# Designing a minibinder against a GP-PDE domain-containing protein

How can a small protein grip a surface where acidic and basic side chains lie among aromatic rings? Charged groups need partners to offset the water they shed, while rings offer surfaces to pack against. This site, on a GP-PDE domain-containing protein from Eubacteriales, poses both problems for a 69-residue binder. All structures and binding effects here are computed from modelled interfaces, not measured.

Target: MKNILNIAHRGDSGDFPENTMIAFKKALENGADGIELDVQLSKDLELVVIHDETLDRTTDGLGYVKDYTYEELLKFDAGYKFSKEFKGESIPKLEDVLKLFVNNDFILNIELKNSIINYEGLEEKVYKLIEKYNLEDRVIVSSFNHYSIKKCMSINNKVKVGALVDSCIFEPQDYIKSIGADCYHPEFNSLNKEVVKKLKDKKIKINTYTVNKEKDLKNMIDLEVDMIITNYPKKLKELLEM

Starting binder: MMTQEELIRKLGFAHLSHHELEDDLERRMRRIERLNEGGDSEEGRRRREGRNPDDDEIEQLYRLFMAQQ

The predicted pose of the binder on its target:
Amino acid sequence: MKNILNIAHRGDSGDFPENTMIAFKKALENGADGIELDVQLSKDLELVVIHDETLDRTTDGLGYVKDYTYEELLKFDAGYKFSKEFKGESIPKLEDVLKLFVNNDFILNIELKNSIINYEGLEEKVYKLIEKYNLEDRVIVSSFNHYSIKKCMSINNKVKVGALVDSCIFEPQDYIKSIGADCYHPEFNSLNKEVVKKLKDKKIKINTYTVNKEKDLKNMIDLEVDMIITNYPKKLKELLEM
Amino acid sequence: MMTQEELIRKLGFAHLSHHELEDDLERRMRRIERLNEGGDSEEGRRRREGRNPDDDEIEQLYRLFMAQQ
């Protein structure tokens, strides 16, 4: 019996525009156990939900997110570039997404986008919202910036943290233990049975990303990881039920 | 006819890794392929009216990307 969490990467992003309210709502409606999303700061220090440092790939805007106020960001369309039928979707603010989690037991993975741009105060602002909505036991905060992960632990140790890694690091169980993080968030190709065993022996949770192809989903299920972050939560749900 | 690199820049994909680009193109192609169903039927023509201006460029980039696999 496999107790693997089905987490929708940027929402149900296989079928809906990534990091939008509709993608989040559809993920939860379609049987995901939770969602993963990306947060940055606007020019006026509002917490906004978008993956890239720039607007160009997912919106009709150009340039850096950090150079626009939230009021300005709200005017950009975040759905049309994915598909015409999603015209009118906006860049969400984090607080509006958190409201989706108030009266249920869904899991939320918040990635801090602070490995390229230094967003001063990002951790504190995110944690203040987590605490405001009493979500400490349902949120995992992750980042590729492991100094930020250490900082998060000092702000509120009730909130689990995850270290994101995009390479094959040597003896990851020793590294993760050394920084004290609860979770290891590896790119899925770095995992095998031997690595998974070493991580589990140290009681480190394994939350792997971004697993989309059926063969890779099956492989991660067979490895018995703790969480699979996928663009296709409906497909993963079907595979977990087999 | 735009090159793969020109399409990547125009579409805002320049900082995606190889795997990220493949995943993003596959997501978009799933949507586009659904719009193309029905062929020359009335239903098929109605679905294609839902295409974005970028969809031709996405299809072109996908073909170029897959040809290099």
């Amino acid at each position: 019996m496999k107790n693997i969490l089905n987490i929708a990467h940027r929402g149900d992003s296989g079928d809906f525009p990534e990091n939008t309210m509709i993608a989040f709502k559809k993920a939860l409606e379609n049987g995901a156990d939770g969602i993963e999303l990306d947060v940055q700061l606007s020019k006026d220090l509002e917490l906004v939900v978008i993956h890239d440092e720039t607007l160009d790939r997912t919106t009709d805007g150009l340039g850096y997110v950090k150079d626009y106020t939230y009021e300005e960001l709200l005017k950009f369309d975040a759905g049309y570039k994915f598909s015409k039928e999603f015209k009118g979707e906006s860049i969400p603010k984090l607080e509006d997404v958190l409201k989706l989690f108030v009266n249920n037991d869904f899991i939320l993975n918040i990635e801090l986008k602070n490995s390229i741009i230094n967003y001063e105060g990002l951790e504190e602002k995110v944690y203040k919202l987590i605490e405001k909505y009493n979500l400490e036991d349902r949120v995992i905060v992750s980042s590729f910036n492991h100094y930020s992960i250490k900082k998060c632990m000092s702000i509120n140790n009730k909130v689990k943290v995850g270290a994101l890694v995009d390479s094959c690091i040597f003896e990851p169980q020793d590294y993760i233990k050394s920084i004290g993080a609860d979770c290891y968030h590896p790119e899925f190709n770095s995992l095998n049975k031997e690595v998974v065993k070493k991580l589990k022996d140290k009681k480190i949770k394994i939350n792997t990303y971004t697993v989309n192809k059926e063969k890779d989903l099956k492989n991660m299920i067979d490895l018995e990881v703790d969480m699979i972050i996928t663009n296709y939560p409906k497909k993963l749900k079907e595979l977990l039920e087999m | 006819m735009m090159t793969q690199e020109e399409l990547i820049r125009k579409l805002g994909f320049a900082h995606l890794s190889h795997h990220e680009l493949e995943d993003d193109l596959e997501r978009r192609m799933r949507r586009i392929e659904r719009l193309n169903e029905g062929g020359d039927s009335e239903e098929g023509r109605r679905r294609r009216e839902g295409r974005n201006p970028d969809d031709d460029e996405i299809e072109q980039l996908y073909r170029l990307f897959m040809a290099q696999q």

Each design is built from and compared with the template, the best binder so far.

## Leu11Tyr, Phe13Tyr, Arg30Tyr

Q: Are Leu11Tyr, Phe13Tyr and Arg30Tyr tolerated without loss of predicted affinity?

A: Yes, it is essentially unchanged, and the template stays. Tyr11 remains peripheral, and Tyr13 still rests against target Arg57. On helix 2, Tyr30 gives up arginine's salt bridge to target Asp15 but keeps touching target Tyr232, suggesting that the bridge is dispensable.

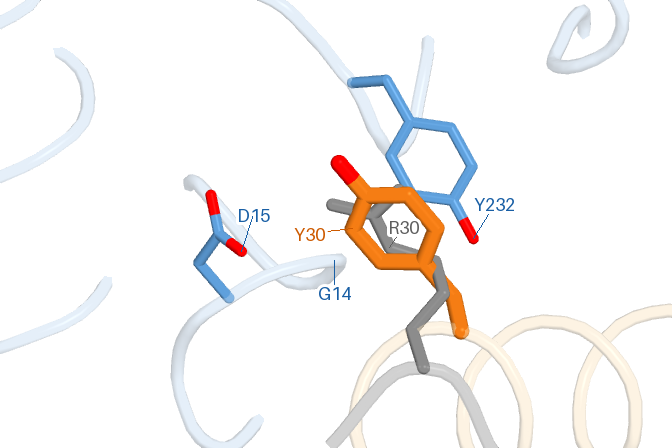
Arg30Tyr beside target Asp15 and Tyr232, with the old side chain gray, the new one orange and target residues blue. Only one of the repeated predictions is pictured each time, with dashes for its possible hydrogen bonds; the text goes by what most predictions agree on, which may be fewer bonds.

## Glu22Gln, Asp23Tyr, Asn52Thr

Q: If we introduce Glu22Gln, Asp23Tyr and Asn52Thr, should we expect improvement?

A: No, expect a steep decline, with no reliable binding mode. In the template, Glu22 pairs with target Lys213, Asp23 hydrogen-bonds to target Asn212, and loop residue Asn52 bonds to the target backbone at Tyr80, Lys81 and Lys84. Disturbing all three may be too much.

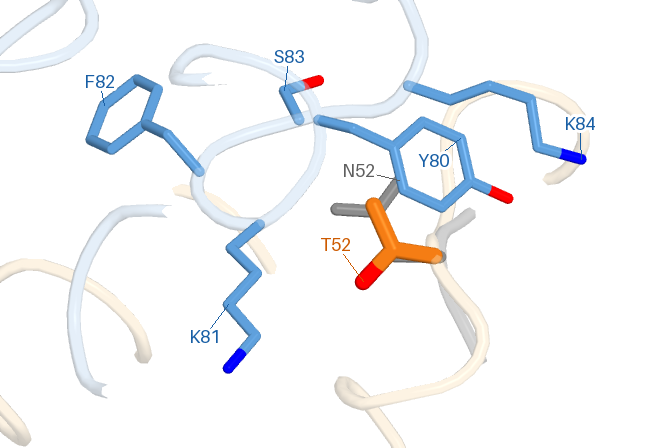
Asn52Thr beside target Tyr80 through Lys84.

## Glu26Leu, Arg28Pro, Arg30His, Asp54His

Q: What do Glu26Leu, Arg28Pro, Arg30His and Asp54His do to predicted affinity?

A: They reduce it sharply, leaving the binder's placement uncertain. Positions 26 and 54 are peripheral, but Arg28 normally hydrogen-bonds to the backbone of target Arg57 and Lys81. Proline cannot do this and may distort helix 2, though it is not tested alone.

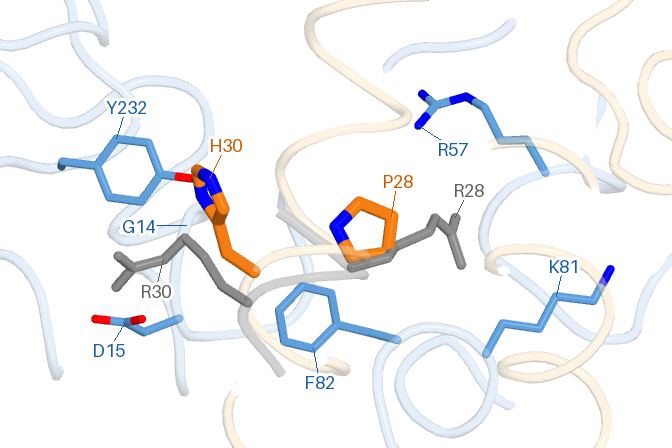
Arg30His and Arg28Pro near target Asp15, Arg57, Lys81 and Tyr232.

## Glu22Gln, Gly50Glu, Arg51Thr

Q: Does the Glu22Gln, Gly50Glu, Arg51Thr design gain or lose predicted affinity?

A: It loses affinity in the model. Gln22 drops the bridge to target Lys213, while Thr51 stays marginal. Glu50, on helix 3, reaches target Lys84 but approaches target Glu85, where repulsion is plausible. Binder Asn52 also loses its hold on target Ser83 and Lys84.

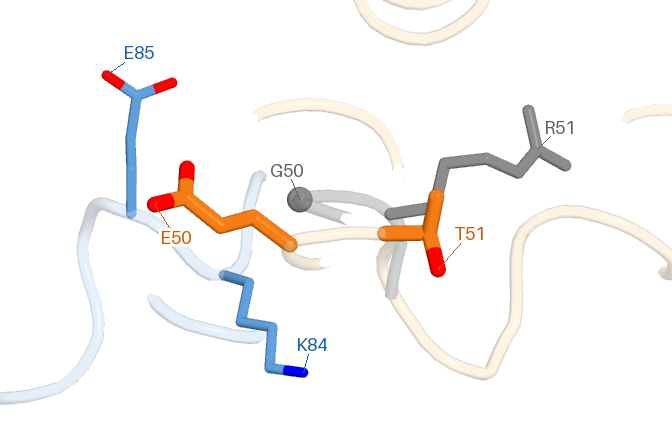
Gly50Glu and Arg51Thr beside target Lys84 and Glu85.

## Asp23Glu, Arg27Lys

Q: Are Asp23Glu and Arg27Lys tolerated without predicted loss?

A: No, modelled affinity falls although both charges are conserved. Glu23 loses the hydrogen bond to target Asn212. Lys27 keeps the salt bridge to target Glu18, but not arginine's bond to the target Ser13 backbone or its contact with target Phe82. Arginine's broad, flat tip may matter beyond its charge.

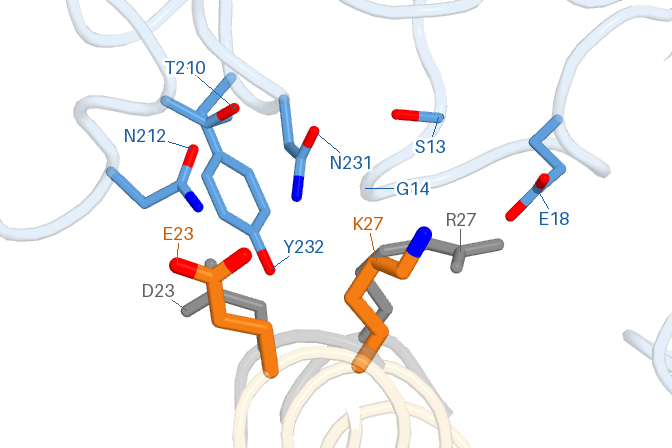
Arg27Lys and Asp23Glu near target Ser13, Glu18 and Asn212.

## Asp24Glu, Gly50Gln

Q: With Asp24Glu and Gly50Gln, should we expect improvement?

A: Yes, improvement is expected, and this becomes the template. Glu24 keeps the salt bridge to target Arg57, still near target Glu18, and Gln50 only grazes the target. Binder Arg28 trades its proximity to the like-charged target Arg57 for packing against target Phe82. That shift may help, but neither substitution can be credited alone.

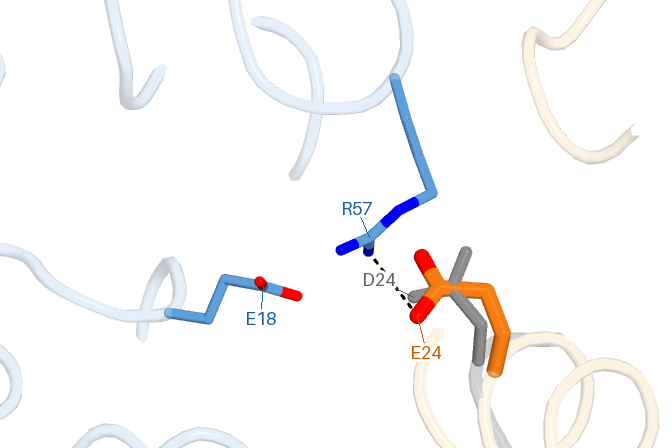
Asp24Glu beside target Glu18 and Arg57.

## Leu16Asp, Glu24Ser, Glu26Lys

Q: What do Leu16Asp, Glu24Ser and Glu26Lys do to predicted affinity?

A: They lower it greatly, and no dependable complex emerges. The template's Leu16 and Glu24 both engage target Arg57, and its Glu26 pairs with target Lys213. Serine cannot form a salt bridge, and lysine would probably repel its former partner.

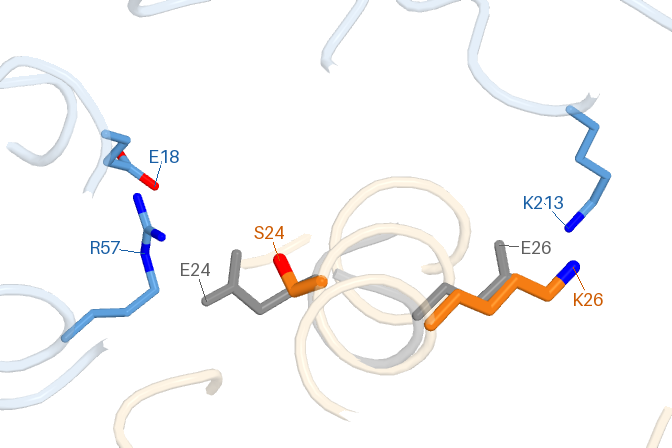
Glu24Ser and Glu26Lys, overlaid on the template's pose, near target Arg57 and Lys213.

## Arg30Met, Asn52Val

Q: Does the Arg30Met, Asn52Val design gain or lose predicted affinity?

A: Neither, so the template stays. Met30 keeps contact with target Tyr232 without the bridge to target Asp15. Val52 gives up asparagine's hydrogen bonds and lies against target Tyr80, Ser83 and Lys84. Nonpolar contact, with new backbone bonds from binder Gln50, may offset the losses.

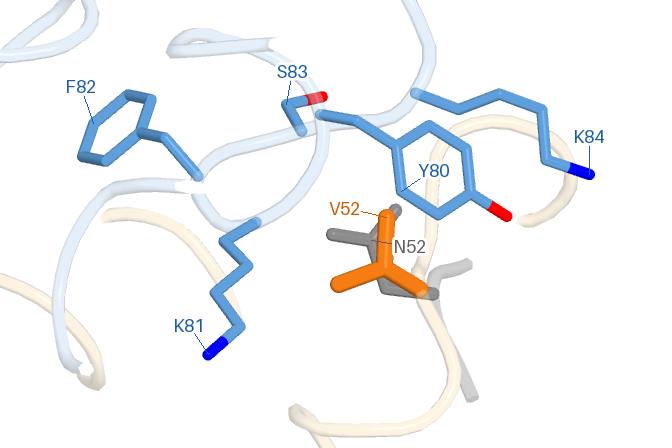
Asn52Val beside target Tyr80 through Lys84.

## Phe13Met, His15Gln, Glu26Asp, Arg34Tyr

Q: Are Phe13Met, His15Gln, Glu26Asp and Arg34Tyr tolerated without predicted loss?

A: Yes, modelled affinity even improves, and all four enter the template. Met13 preserves packing against target Arg57. Gln15, Asp26 and Tyr34 lose bonds to target Asp52, Lys213 and Asp15, respectively. Binder Gln50 gains hydrogen bonds to the backbone of target Lys84 and Glu85, but the contacts do not clearly explain the gain.

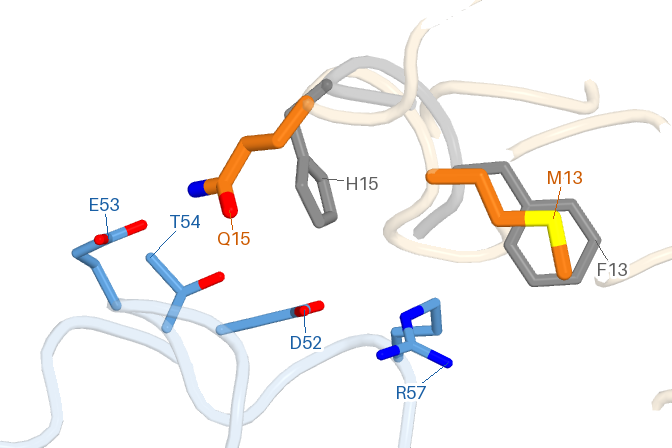
His15Gln and Phe13Met near target Asp52 and Arg57.

## Gly12Ala, Glu22Asp, Glu24Leu, Asn52Asp

Q: If we introduce Gly12Ala, Glu22Asp, Glu24Leu and Asn52Asp, should we expect improvement?

A: No, expect a large decline, with the docking unresolved. Leu24 cannot replace glutamate's salt bridge to target Arg57. Asp52 lacks the amide that can donate a hydrogen bond to the target Lys81 backbone. Either could contribute, as could the other two substitutions.

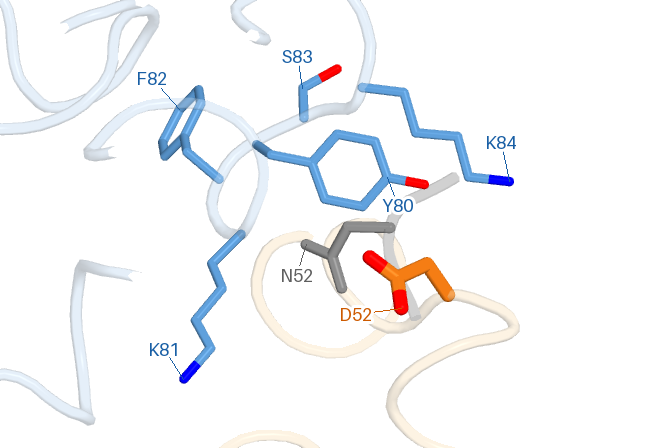
Asn52Asp beside target Tyr80 through Lys84.

## Gly12Asp, Arg27Leu, Arg31Lys, Asp54Gln

Q: What do Gly12Asp, Arg27Leu, Arg31Lys and Asp54Gln do to predicted affinity?

A: They cut it severely. Leu27 retains contact with target Phe82 but loses the bonds to target Ser13 and Glu18, a likely cost. Lys31 still pairs with target Glu85, and Gln54 touches target Lys81. Asp12 gains a bridge to that lysine but sits near the like-charged target Asp56.

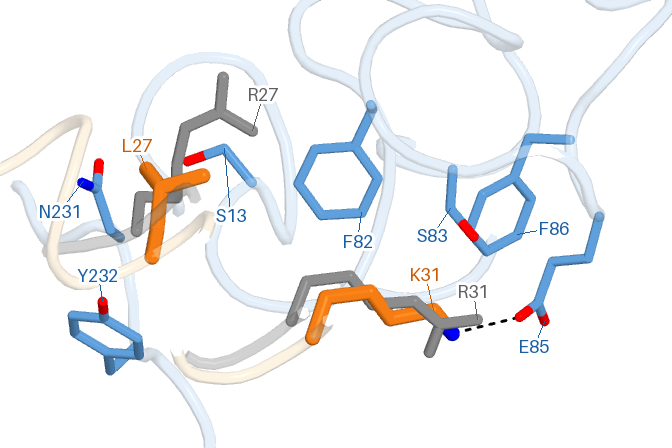
Arg27Leu and Arg31Lys near target Ser13, Phe82 and Glu85.

## Glu22Arg, Glu24Ile

Q: Does the Glu22Arg, Glu24Ile design gain or lose predicted affinity?

A: It loses heavily, and the model finds no trustworthy arrangement. The two glutamates normally pair with target Lys213 and Arg57. Arginine reverses one charge and isoleucine erases the other, presumably spoiling the match to these basic residues.

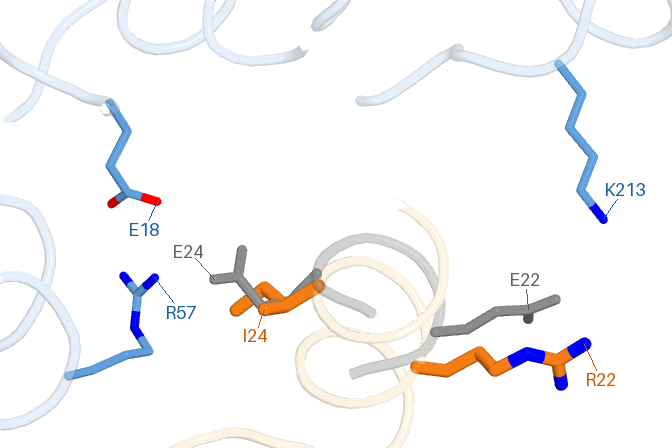
Glu24Ile and Glu22Arg near target Arg57 and Lys213.

## Glu24Asn, Asp26Glu, Arg30His

Q: Are Glu24Asn, Asp26Glu and Arg30His tolerated without predicted loss?

A: No, modelled affinity drops. Glu26 takes over the bridge to target Lys213 from binder Glu22, and His30 hydrogen-bonds to target Asp15 while still touching target Tyr232. Neutral Asn24 hardly reaches target Arg57, which again suggests that this position needs an acid.

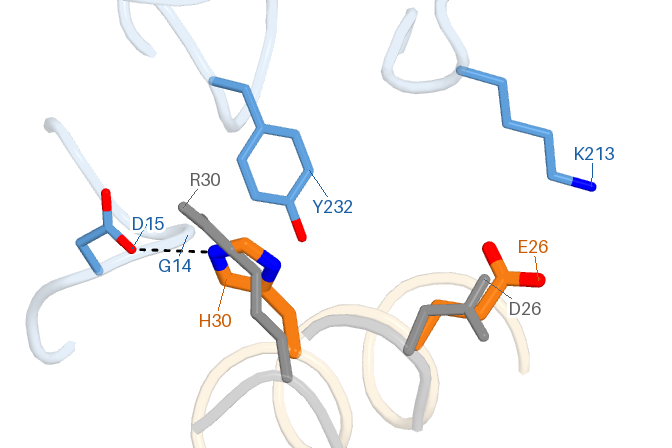
Arg30His and Asp26Glu near target Asp15, Lys213 and Tyr232.

## Arg31His, Asn36Asp

Q: With Arg31His and Asn36Asp, should we expect improvement?

A: No, expect no meaningful change, and the template stays. His31 keeps arginine's contacts with target Phe82 and Ser83 but loses the bridge to target Glu85, which therefore seems optional. Position 36 makes no lasting contact either way.

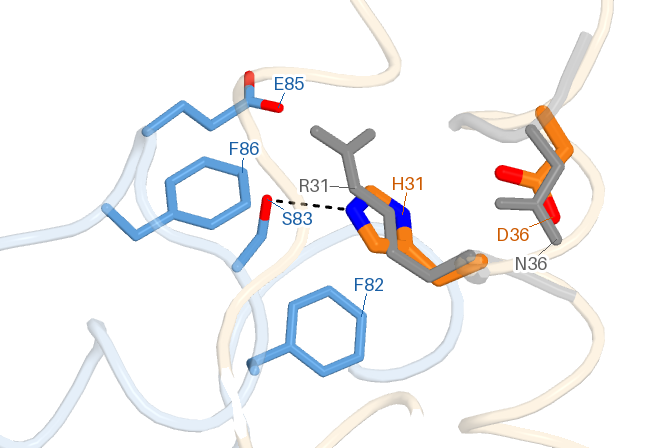
Arg31His and Asn36Asp near target Phe82, Ser83 and Glu85.

## Glu22Ser, Arg30Gly, Leu35Ala, Gln50Leu

Q: What do Glu22Ser, Arg30Gly, Leu35Ala and Gln50Leu do to predicted affinity?

A: They reduce it drastically, with no convincing fit. Position 35 is peripheral, but Ser22 cannot form the bridge to target Lys213. Gly30 removes the side chain covering target Tyr232 and may loosen helix 2. Leu50 lacks the amide that bonds to the target Glu85 backbone.

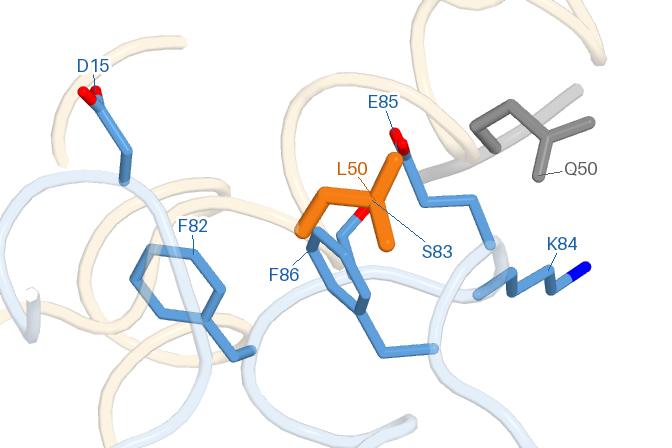
Gln50Leu, overlaid on the template's pose, near target Lys84 and Glu85.

## Arg30Met, Arg31His, Asn52Val

Q: Does the Arg30Met, Arg31His, Asn52Val design gain or lose predicted affinity?

A: It gains in the model and becomes the template. The bridges to target Asp15 and Glu85 disappear, while Met30 stays against target Tyr232 and His31 against target Phe82. Val52 exchanges a hydrogen bond to target Lys81 for contact with target Tyr80, Ser83 and Lys84. All three appeared in neutral designs earlier, so the benefit may depend on their combination or the surrounding sequence.

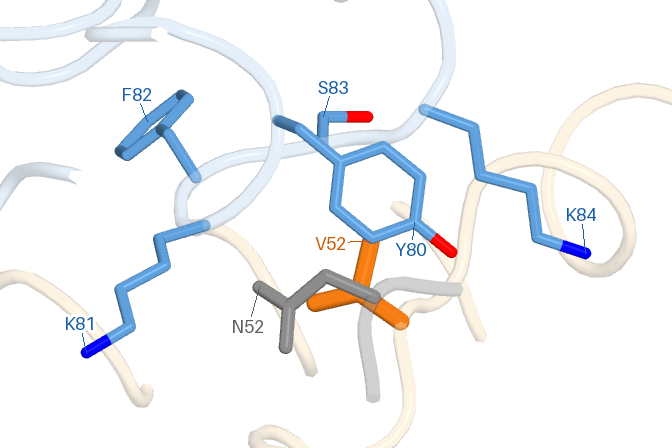
Asn52Val beside target Tyr80 through Lys84.

## Arg28Tyr, Glu49Leu, Arg51Ala, Asp54Glu

Q: Are Arg28Tyr, Glu49Leu, Arg51Ala and Asp54Glu tolerated without predicted loss?

A: No, modelled affinity plunges. Leu49 and Glu54 stay marginal, and Ala51 gains a backbone bond to target Lys84. Tyr28, however, loses arginine's hold on target Lys81 and Phe82, and binder Arg27 lets go of target Ser13 and Glu18. These central losses probably outweigh the contacts regained with target Asn212 and Lys213.

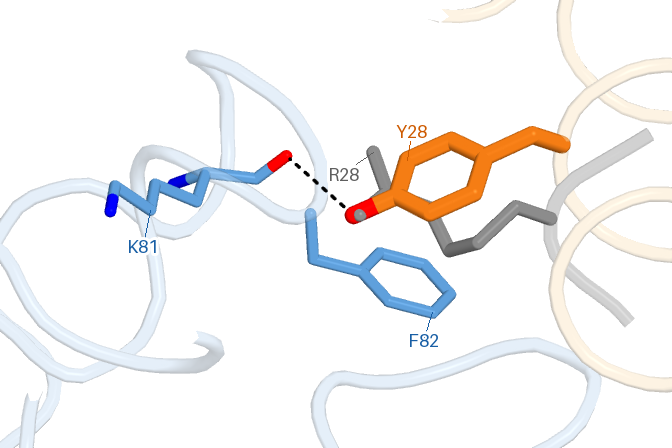
Arg28Tyr beside target Lys81 and Phe82.

## What this target wants

The best design carries Phe13Met, His15Gln, Asp24Glu, Glu26Asp, Arg30Met, Arg31His, Arg34Tyr, Gly50Gln and Asn52Val. It is predicted to bind far better than the starting binder, through a confidently modelled interface.

Final binder: MMTQEELIRKLGMAQLSHHELEDELDRRMMHIEYLNEGGDSEEGRRRREQRVPDDDEIEQLYRLFMAQQ

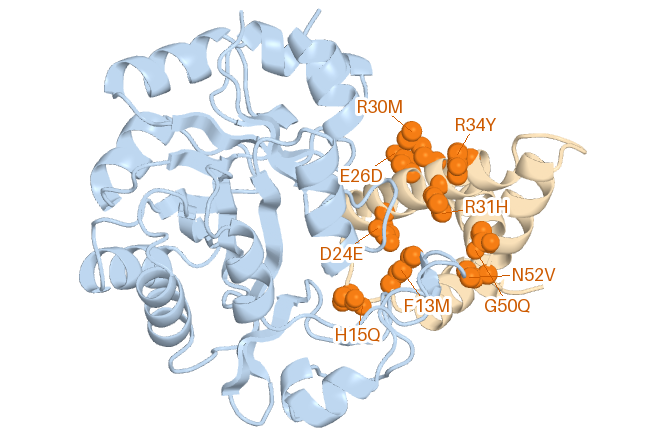
The final complex, with the target pale blue, the binder pale orange and substituted side chains as orange spheres.

The predictions favor a charged center on helix 2: an acid at binder position 24 for target Arg57, Arg27 for target Glu18 and the Ser13 backbone, and Arg28 for the target Lys81 backbone and Phe82.

Around it, they favor packing: Met13 against target Arg57, Met30 against target Tyr232, His31 against target Phe82, and Val52 and Pro53 against target Tyr80. Neutral, polar Gln50 bonds to the target backbone from Ser83 to Glu85. Salt bridges to target Asp15, Glu85 and Lys213 appear optional.

Because substitutions come in groups, the warnings are inferences. The predictions argue against removing the acid at 24, replacing Arg27 or Arg28, or putting proline or glycine into helix 2. Every design that replaces Glu22 also fares worse, so it is safest kept, although the final binder lacks its salt bridge.